# An antibody Fv against a clostridial AbiEii/AbiGii family protein

The target is a nucleotidyl transferase of the AbiEii/AbiGii toxin family, from Clostridia.

Target sequence: MLDNLFRRAFRIIDASGIPEDEWAFGGGTVVALRFRHRESVDVDVFLSDAQLLTLLSPRLNEEAAAMTGDYVEMPHFVKLRFPEGEIDFIIAPCLTEICRERGTFVNREAWVETPEEIVIKK

Starting Fv, numbered sequentially along each chain: VH: EVQLVESGGGLVQPGGSLRLSCAASGYTFNNQQIHWVRQAPGKGLEWVARVHLLVGFASYNQKFKGRFTLSVDNSKNTAYLQMNSLRAEDTAVYYCARPRFDWWGQGTLVTVSS VL: DIQMTQSPSSLSASVGDRVTITCRSSQSNFYDDDYQELHWYQQKPGKAPKLLIYTASKLQSGVPSRFSGSGSGTDFTLTISSLQPEDFATYFCSQRYRSTITFGQGTKVEIK

Structure prediction before any mutation:
């Protein structure tokens, strides 16, 4: 479930051309662990530049368009819905001095928000 | 029907500049990216860059960053590849292609020679 | 950056032969079992490349079924089950790794 959502996120982001340092996974693993074993889960992807959101919409992203027609696009987020859960692309500035660290998701390294950043944004 | 037509190739001296065009037609709105790929005579394919026609967002093979710049005129569905500080090694046929490379233009030849 | 190495660099074959070309990547952008970011192209002299196989094993529309692709991870194979006169060409693989696209150096298939 969660692994497949990470794989979908990587495919969509790689097709967009967005540089690796412009996005990071949110504390979605902590949020997913709070769910009571439901089949749907969310993966949060935070971007620093609002102009990049458009590149992740099914309107302009060929991988996203191939995967789903069920989405919400707003100025500050793009939400993609899948049978196994949702991927949320969200504009979220860093609130702490060091807001990101390296994590491993489905055998691939990516940036993820630090525990300190996650706590402050709650 | 999808059509991609490159133009603007020609002979240029080392250090010179040249602007290539890729005009797209029949392109579906949700596949508005254009890639540039080049091929030196007798050699393989080399990815140069990509640009999104609607929003103008570009990303580059790092080898060319700083010398090559992509731009767009979305009213004409045309992408431009501005090549500066050209070298003999930039001699190649330059193709444009859409994502997944299922459709390519015919190519335009750039020759960099004194 | 990743490197894509094809083998062999060239081969000679006769009409009717089974031809196998390999592509090895220095890095896998492996999304899942059904989506391998590896593609195969055919190119004839003076022409643009033509997509044959996408995502390692899926046949592009309009491409004859004698072409097939297989492999996963870092090692991939293009097979032509019975070589035809129009199949004498150069074949390339490509991979998207993150946002970068890399092509193999090519394999020239020549008539014996």
């Amino acid at each position: 479930m969660l692994d497949n959502l990470f794989r979908r996120a990587f495919r969509i982001i790689d097709a967009s051309g967005i540089p690796e340092d412009e996005w990071a996974f949110g504390g979605g693993t902590v949020v997913a662990l709070r769910f009571r074993h439901r089949e749907s889960v969310d993966v949060d992807v935070f971007l620093s530049d609002a102009q990049l959101l458009t590149l992740l919409s099914p309107r302009l992203n060929e991988e996203a368009a191939a995967m789903t027609g069920d989405y919400v696009e707003m100025p500050h987020f793009v939400k993609l819905r899948f049978p196994e859960g949702e991927i949320d692309f969200i504009i979220a500035p860093c609130l702490t001095e060091i807001c990101r660290e390296r994590g491993t998701f489905v055998n691939r390294e990516a940036w993820v928000e630090t525990p300190e950043e996650i706590v402050i944004k709650k | 029907e999808v059509q991609l037509v490159e133009s603007g190739g020609g002979l240029v001296q080392p250090g010179g500049s040249l602007r290539l065009s890729c005009a797209a037609s029949g392109y579906t709105f949700n596949n508005q990216q254009i890639h540039w790929v080049r091929q030196a005579p007798g050699k393989g394919l080399e990815w140069v860059a990509r640009v999104h026609l609607l929003v103008g967002f570009a990303s580059y093979n790092q080898k060319f960053k700083g010398r090559f710049t992509l731009s767009v005129d979305n009213s004409k569905n045309t992408a431009y590849l501005q090549m500066n500080s050209l070298r003999a090694e930039d001699t190649a046929v330059y193709y444009c292609a859409r994502p997944r490379f299922d459709w390519w233009g015919q190519g335009t030849l750039v020759t960099v020679s004194s | 950056d990743i490197q894509m190495t094809q083998s062999p660099s060239s081969l000679s074959a006769s009409v009717g032969d089974r031809v196998t070309i390999t592509c090895r990547s220095s890095q896998s952008n492996f999304y899942d079992d059904d989506y391998q970011e590896l593609h195969w192209y055919q190119q004839k002299p003076g022409k643009a490349p033509k997509l044959l196989i996408y995502t390692a094993s899926k046949l592009q529309s309009g491409v004859p079924s004698r072409f097939s692709g297989s492999g996963s991870g870092t090692d991939f194979t293009l097979t032509i089950s019975s070589l035809q006169p129009e199949d004498f060409a150069t074949y390339f693989c490509s991979q998207r790794y993150r946002s970068t696209i890399t092509f193999g150096q090519g394999t020239k298939v020549e008539i014996k």

All structures and binding effects described here are computed, and none is measured.

## The heavy-chain rim

Round 1 makes heavy-chain Asn30Ala and Arg50Gly, and with them the binder is predicted to hold the target far less firmly. Asn30 only skirts target Pro58 to Glu62 and Ala65, while Arg50 grazes target Ala15 to Gly17. The variant cannot be placed reliably on the target, and such faint contacts do not explain so large a loss. Glycine may loosen the support for the neighboring binding loop. The starting design remains the baseline.

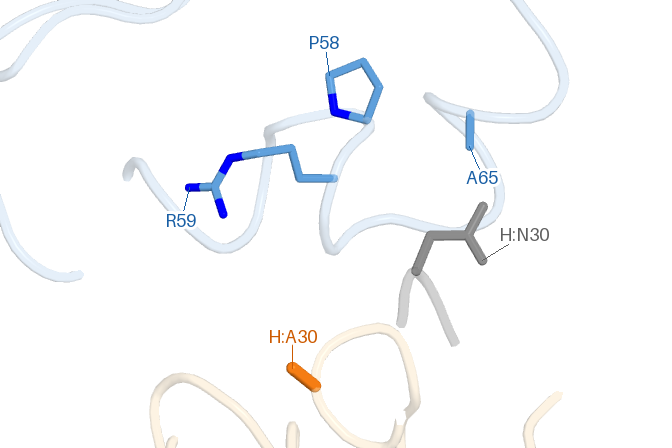
Heavy-chain Asn30Ala is laid onto the earlier pose, with the old side chain gray, the new one orange, and target Pro58, Pro58's neighbor Arg59, and Ala65 blue. These views use one predicted model apiece and draw its polar contacts as dashes; the discussion ignores those that don't recur across predictions.

## The light chain at target Arg11 and Asp14

Round 2 introduces light-chain Arg96Met and Ile101Tyr, for which the computed binding is tighter. Arg96 lies against target Asp14 and Ala15 and forms a salt bridge with target Glu63, whereas methionine keeps only the Asp14 contact. Neither residue at light-chain 101 touches the target steadily.

The gains appear nearby. The backbone of light-chain Arg98 hydrogen-bonds to target Asp14, light-chain Tyr97 meets target Arg108, and heavy-chain Arg50 meets target Gly17, although heavy-chain Gln33 loses its bond to target Glu62. A better-seated loop may outweigh the lost salt bridge. Both changes enter the baseline.

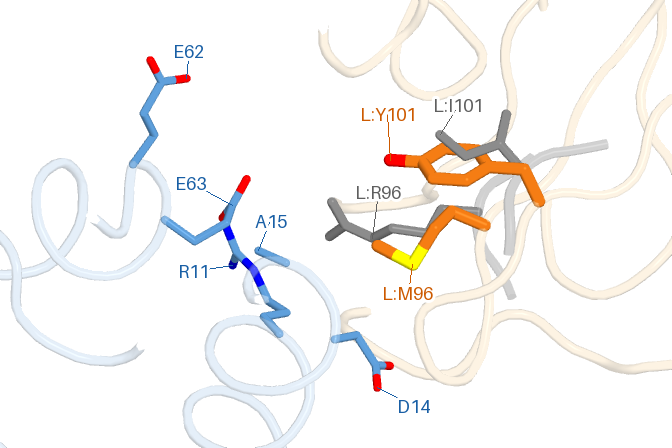
Light-chain Arg96Met and Ile101Tyr are shown with target Arg11, Asp14, Ala15, Glu62 and Glu63.

Round 3 tries light-chain Tyr35Lys and Tyr97Met, and the modelled complex is probably looser than the baseline. Lysine stays against target Arg11 and adds a backbone hydrogen bond there, but gives up the tyrosine's bond to target Glu63. Met97 leaves target Arg108, and light-chain Ser99 loses its hold on target Asp14. Aromatic rings often lie well against arginine, so removing two may be the cost. Neither change is kept.

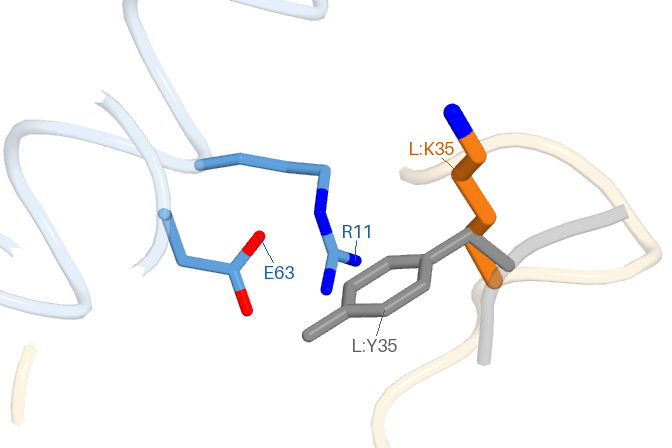
Light-chain Tyr35Lys is shown with target Arg11 and Glu63.

Round 4 pairs light-chain Met96Arg with Ser99Thr, which amounts to a predicted loss for binding. Arginine regains target Ala15 but not the salt bridge. Thr99 still touches target Asp14 and Gly17, yet lacks serine's hydrogen bonds to the target backbone at Asp14 and Ile18. The three neighboring contacts gained in round 2 also vanish, which suggests that they depend on light-chain position 96, though either change could weaken binding. The baseline stands.

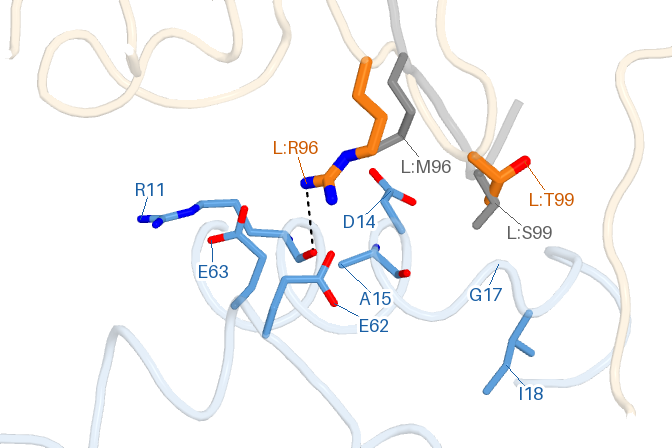
Light-chain Ser99Thr and Met96Arg are shown with target Arg11, Asp14, Ala15, Gly17, Ile18, Glu62 and Glu63.

## The leucine patch and the target's first helix

Round 5 combines heavy-chain His52Phe with light-chain Tyr35Trp, and the variant's predicted affinity is higher than the baseline's. His52 touches target Ser16 and Leu55 and hydrogen-bonds to the Ser16 backbone. Phenylalanine gives up that bond but also reaches target Leu60, a plausible match of a nonpolar ring to two leucines.

Trp35 stays against target Arg11 without tyrosine's bond to target Glu63. Nearby, light-chain Asp32 meets target Arg8, and light-chain Asp33 gains a backbone hydrogen bond to target Asn4. Broader packing seems to repay the two lost bonds, although the changes cannot be credited separately. Both are carried forward.

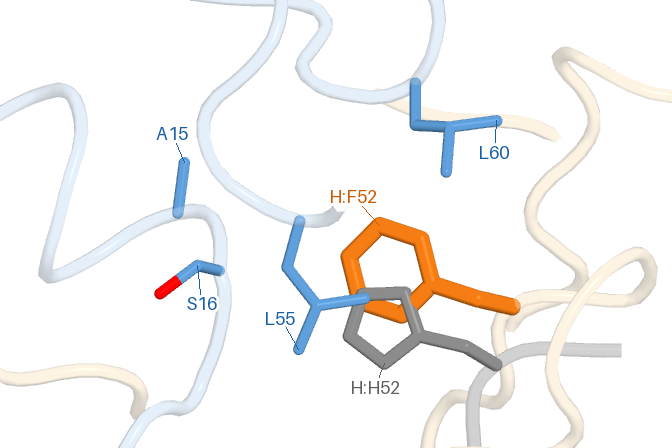
Heavy-chain His52Phe is shown with target Ala15, Ser16, Leu55 and Leu60.

In round 6, under heavy-chain Gln33Asn and light-chain Tyr31Arg, modelled binding is far worse. Asn33 gains a hydrogen bond to target Glu62, where glutamine only brushes the target. Tyr31, however, rests against target Phe10, Arg11 and Asp14 and hydrogen-bonds to Asp14, while its replacement scarcely reaches target Arg7. Light-chain Asp32 also loses its packing against target Arg7 and Arg8. This arginine-rich helix may repel another positive charge. The pair is dropped.

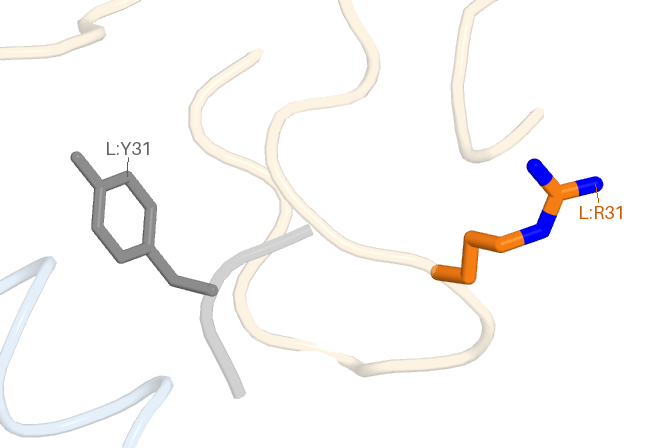
Light-chain Tyr31Arg is shown with the old binder laid onto the new pose and no target residue close enough to draw.

## Around target Gly17, Glu20 and Arg108

With round 7's heavy-chain Ser59Asp and light-chain Tyr97Gly, the binder is expected to grip the target much less firmly. In the baseline, Ser59 sits against target Gly17, and Tyr97 lightly brushes target Asp14 and Arg108. No trustworthy placement emerges for the variant, so any explanation is tentative. Aspartate may bring an unpaired charge into the interface, or glycine may make the light-chain loop too flexible. The baseline is unchanged.

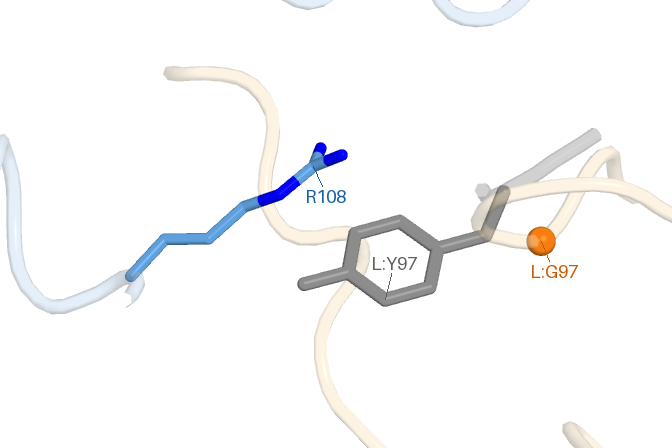
Light-chain Tyr97Gly is laid onto the earlier pose beside target Arg108.

Round 8 makes light-chain Tyr31Asn and Arg98Asn, and computed binding is essentially unaltered. Asn31 exchanges the tyrosine's contacts for a hydrogen bond to target Arg7 and contact with target Val106 and Asn107. Asn98 keeps the backbone bond to target Asp14. It loses the salt bridge to target Glu20 but also removes a positive charge from beside target Arg108. Light-chain Ser28 gains a bond to target Asn107, while light-chain Asp32 loses its salt bridge to target Arg11. Gains and losses apparently cancel, and the baseline is retained.

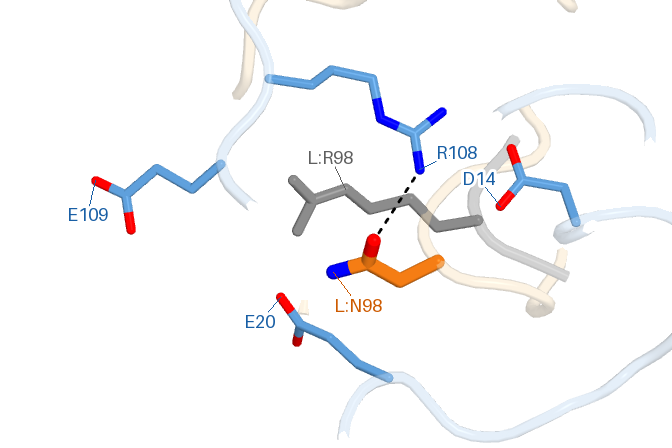
Light-chain Arg98Asn is shown with target Asp14, Glu20, Arg108 and Glu109.

Round 9 brings light-chain Phe30Tyr and Ser99Val, and the prediction points to a looser complex. The ring at position 30 moves from target Arg7 to target Arg108. Val99 touches target Asp14 and Gly17 and has a backbone hydrogen bond to Asp14, but it has no hydroxyl to replace serine's. As with threonine in round 4, a branched side chain may fit poorly here, though neither is tested alone. Both changes are set aside.

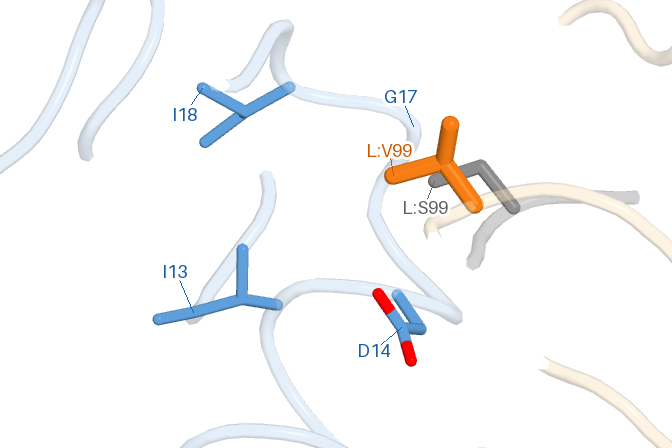
Light-chain Ser99Val is shown with target Ile13, Asp14, Gly17 and Ile18.

## The flanks of the first light-chain loop

Round 10 tests light-chain Asn29Ser and Glu37Asp, which together read as a predicted gain for binding. Neither position has a lasting contact with the target before or after. Elsewhere, light-chain Ser99 settles against target Asp14, and heavy-chain Arg100 loses contact with target Glu62. These shifts do not explain the result, although the shorter side chains may help the loop take its bound shape. Both changes join the baseline.

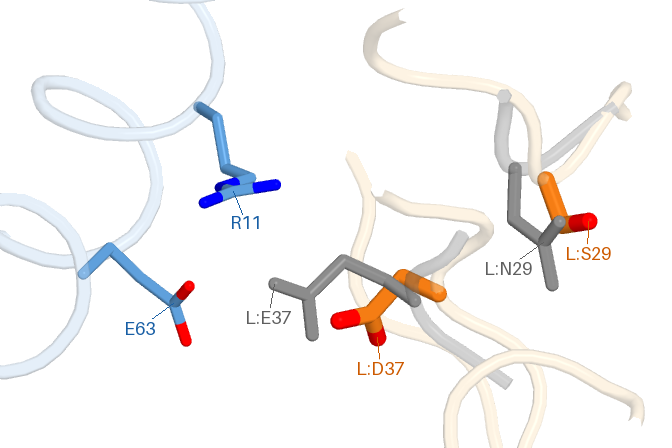
Light-chain Glu37Asp and Asn29Ser are shown with target Arg11 and Glu63.

## The aromatic contacts and the third light-chain loop

Round 11 combines heavy-chain Phe52Tyr with light-chain Tyr97Thr, and predicted affinity is far lower than the baseline's. Tyr52 hydrogen-bonds to the backbone of target Ser16, as histidine does, and likewise misses target Leu60. Thr97 loses target Arg108. Light-chain Phe30 also leaves target Arg7, and light-chain Asp33 loses its bond to target Asn4. A polar group may draw the ring at 52 away from the leucines, but the missing ring at 97 could matter as much. Neither change is adopted.

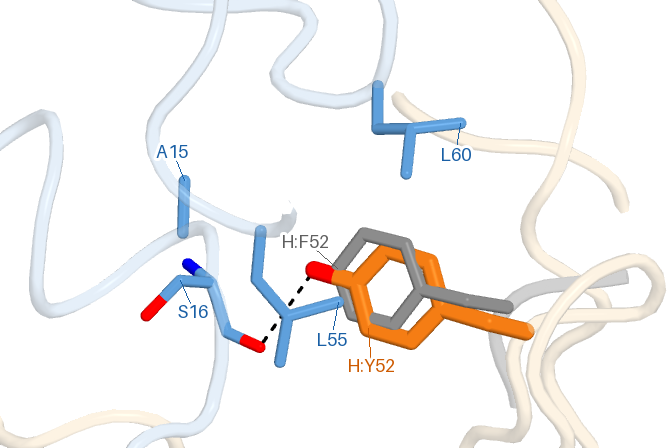
Heavy-chain Phe52Tyr is shown with target Ala15, Ser16, Leu55 and Leu60.

Under round 12's heavy-chain Phe57Met and light-chain Met96Phe, modelled binding is much worse. Met57 keeps target Leu52 and Leu55 but loses Gly17, while Phe96 touches target Asp14 as methionine does. Despite some new contacts elsewhere, light-chain Tyr31 no longer rests on target Phe10 and Asp14, and heavy-chain Gln33 loses its bond to the backbone of target Ala15. A rigid ring at 96 may displace its neighbors, or methionine may fill the space at 57 less well. The baseline stays.

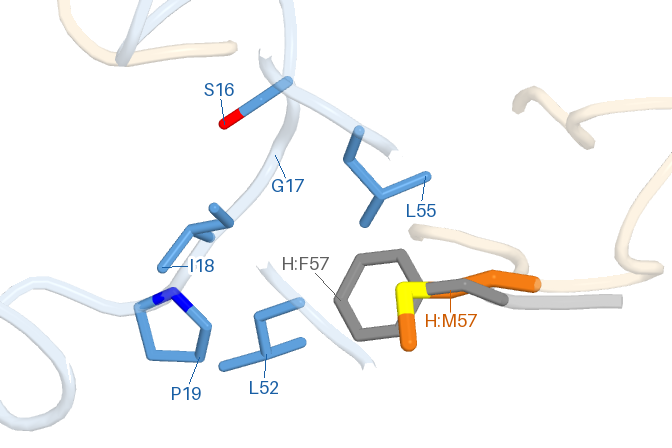
Heavy-chain Phe57Met is shown with target Ser16 to Pro19, Leu52 and Leu55.

Round 13 introduces light-chain Tyr31Phe and Ser99Pro, with which the binder is predicted to hold the target far less firmly. Phe31 keeps only target Arg11, and Pro99 merely grazes target Gly17. Light-chain Phe30 shifts from target Arg7 to target Phe10 and Arg108. Each change removes a hydroxyl that bonds to target Asp14, and proline also restricts the backbone, so both loops probably lose anchorage. The changes are discarded.

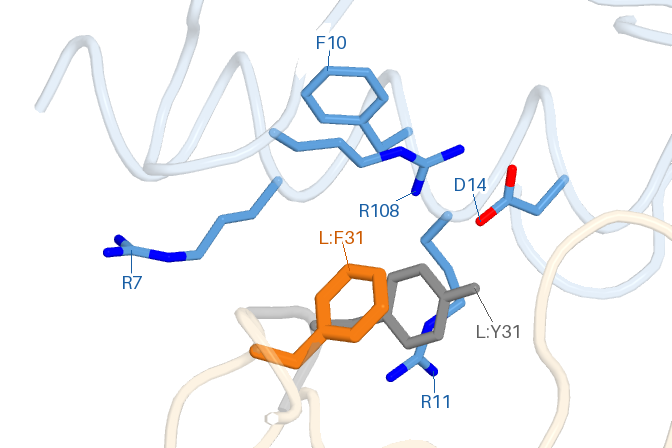
Light-chain Tyr31Phe is shown with target Arg7, Phe10, Arg11, Asp14 and Arg108.

Round 14 makes heavy-chain Phe52His and light-chain Arg98Leu, and computed binding is much weaker. Histidine recovers its bond to target Ser16 and loses target Leu60, and light-chain Asp33 again loses its bond to target Asn4. Leu98 forfeits both the salt bridge to target Glu20 and the backbone bond to target Asp14. Because asparagine keeps the latter in round 8, that bond may matter more than the charge, although the accompanying changes cloud the comparison. The pair is not kept.

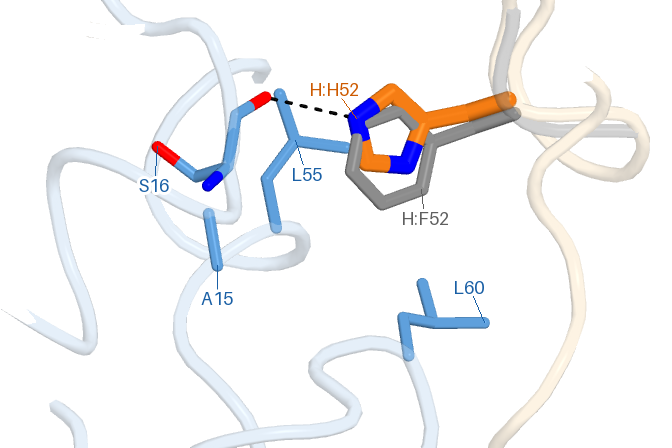
Heavy-chain Phe52His is shown with target Ala15, Ser16, Leu55 and Leu60.

## The interface as a whole

The best design is the baseline from round 10, carrying heavy-chain His52Phe and light-chain Asn29Ser, Tyr35Trp, Glu37Asp, Arg96Met and Ile101Tyr. Its interface is modelled with confidence, and it is predicted to bind far better than the starting Fv.

Final sequence: VH: EVQLVESGGGLVQPGGSLRLSCAASGYTFNNQQIHWVRQAPGKGLEWVARVFLLVGFASYNQKFKGRFTLSVDNSKNTAYLQMNSLRAEDTAVYYCARPRFDWWGQGTLVTVSS VL: DIQMTQSPSSLSASVGDRVTITCRSSQSSFYDDDWQDLHWYQQKPGKAPKLLIYTASKLQSGVPSRFSGSGSGTDFTLTISSLQPEDFATYFCSQMYRSTYTFGQGTKVEIK

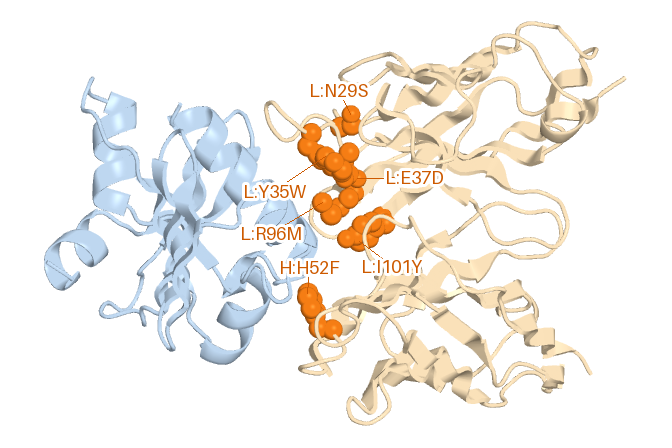
The whole final complex is shown with the target pale blue, the binder pale orange, and side chains that differ from the start as orange spheres.

Because every round changes two residues, preferences at single positions remain inferences. On the heavy chain, the predictions favor nonpolar rings at 52 and 57, which together cover target Leu52, Leu55 and Leu60. Around them, heavy-chain Gln33 and Arg50 bond to the backbone of target Ala15, and heavy-chain Arg100 pairs with target Glu63.

On the light chain, they favor surrounding target Asp14 with the hydroxyls of Tyr31 and Ser99, a flexible, neutral Met96 and the backbone of residue 98. They also favor the rings of light-chain Phe30, Trp35 and Tyr97 against target Arg7, Arg11 and Arg108, respectively, along with shorter side chains at light-chain 29 and 37.

The predictions disfavor positive charge at light-chain 31, 35 and 96, branched residues or proline at light-chain 99, loss of the ring at light-chain 97, and polar rings at heavy-chain 52. They also argue against replacing large residues with glycine, even where those residues seem to make little contact.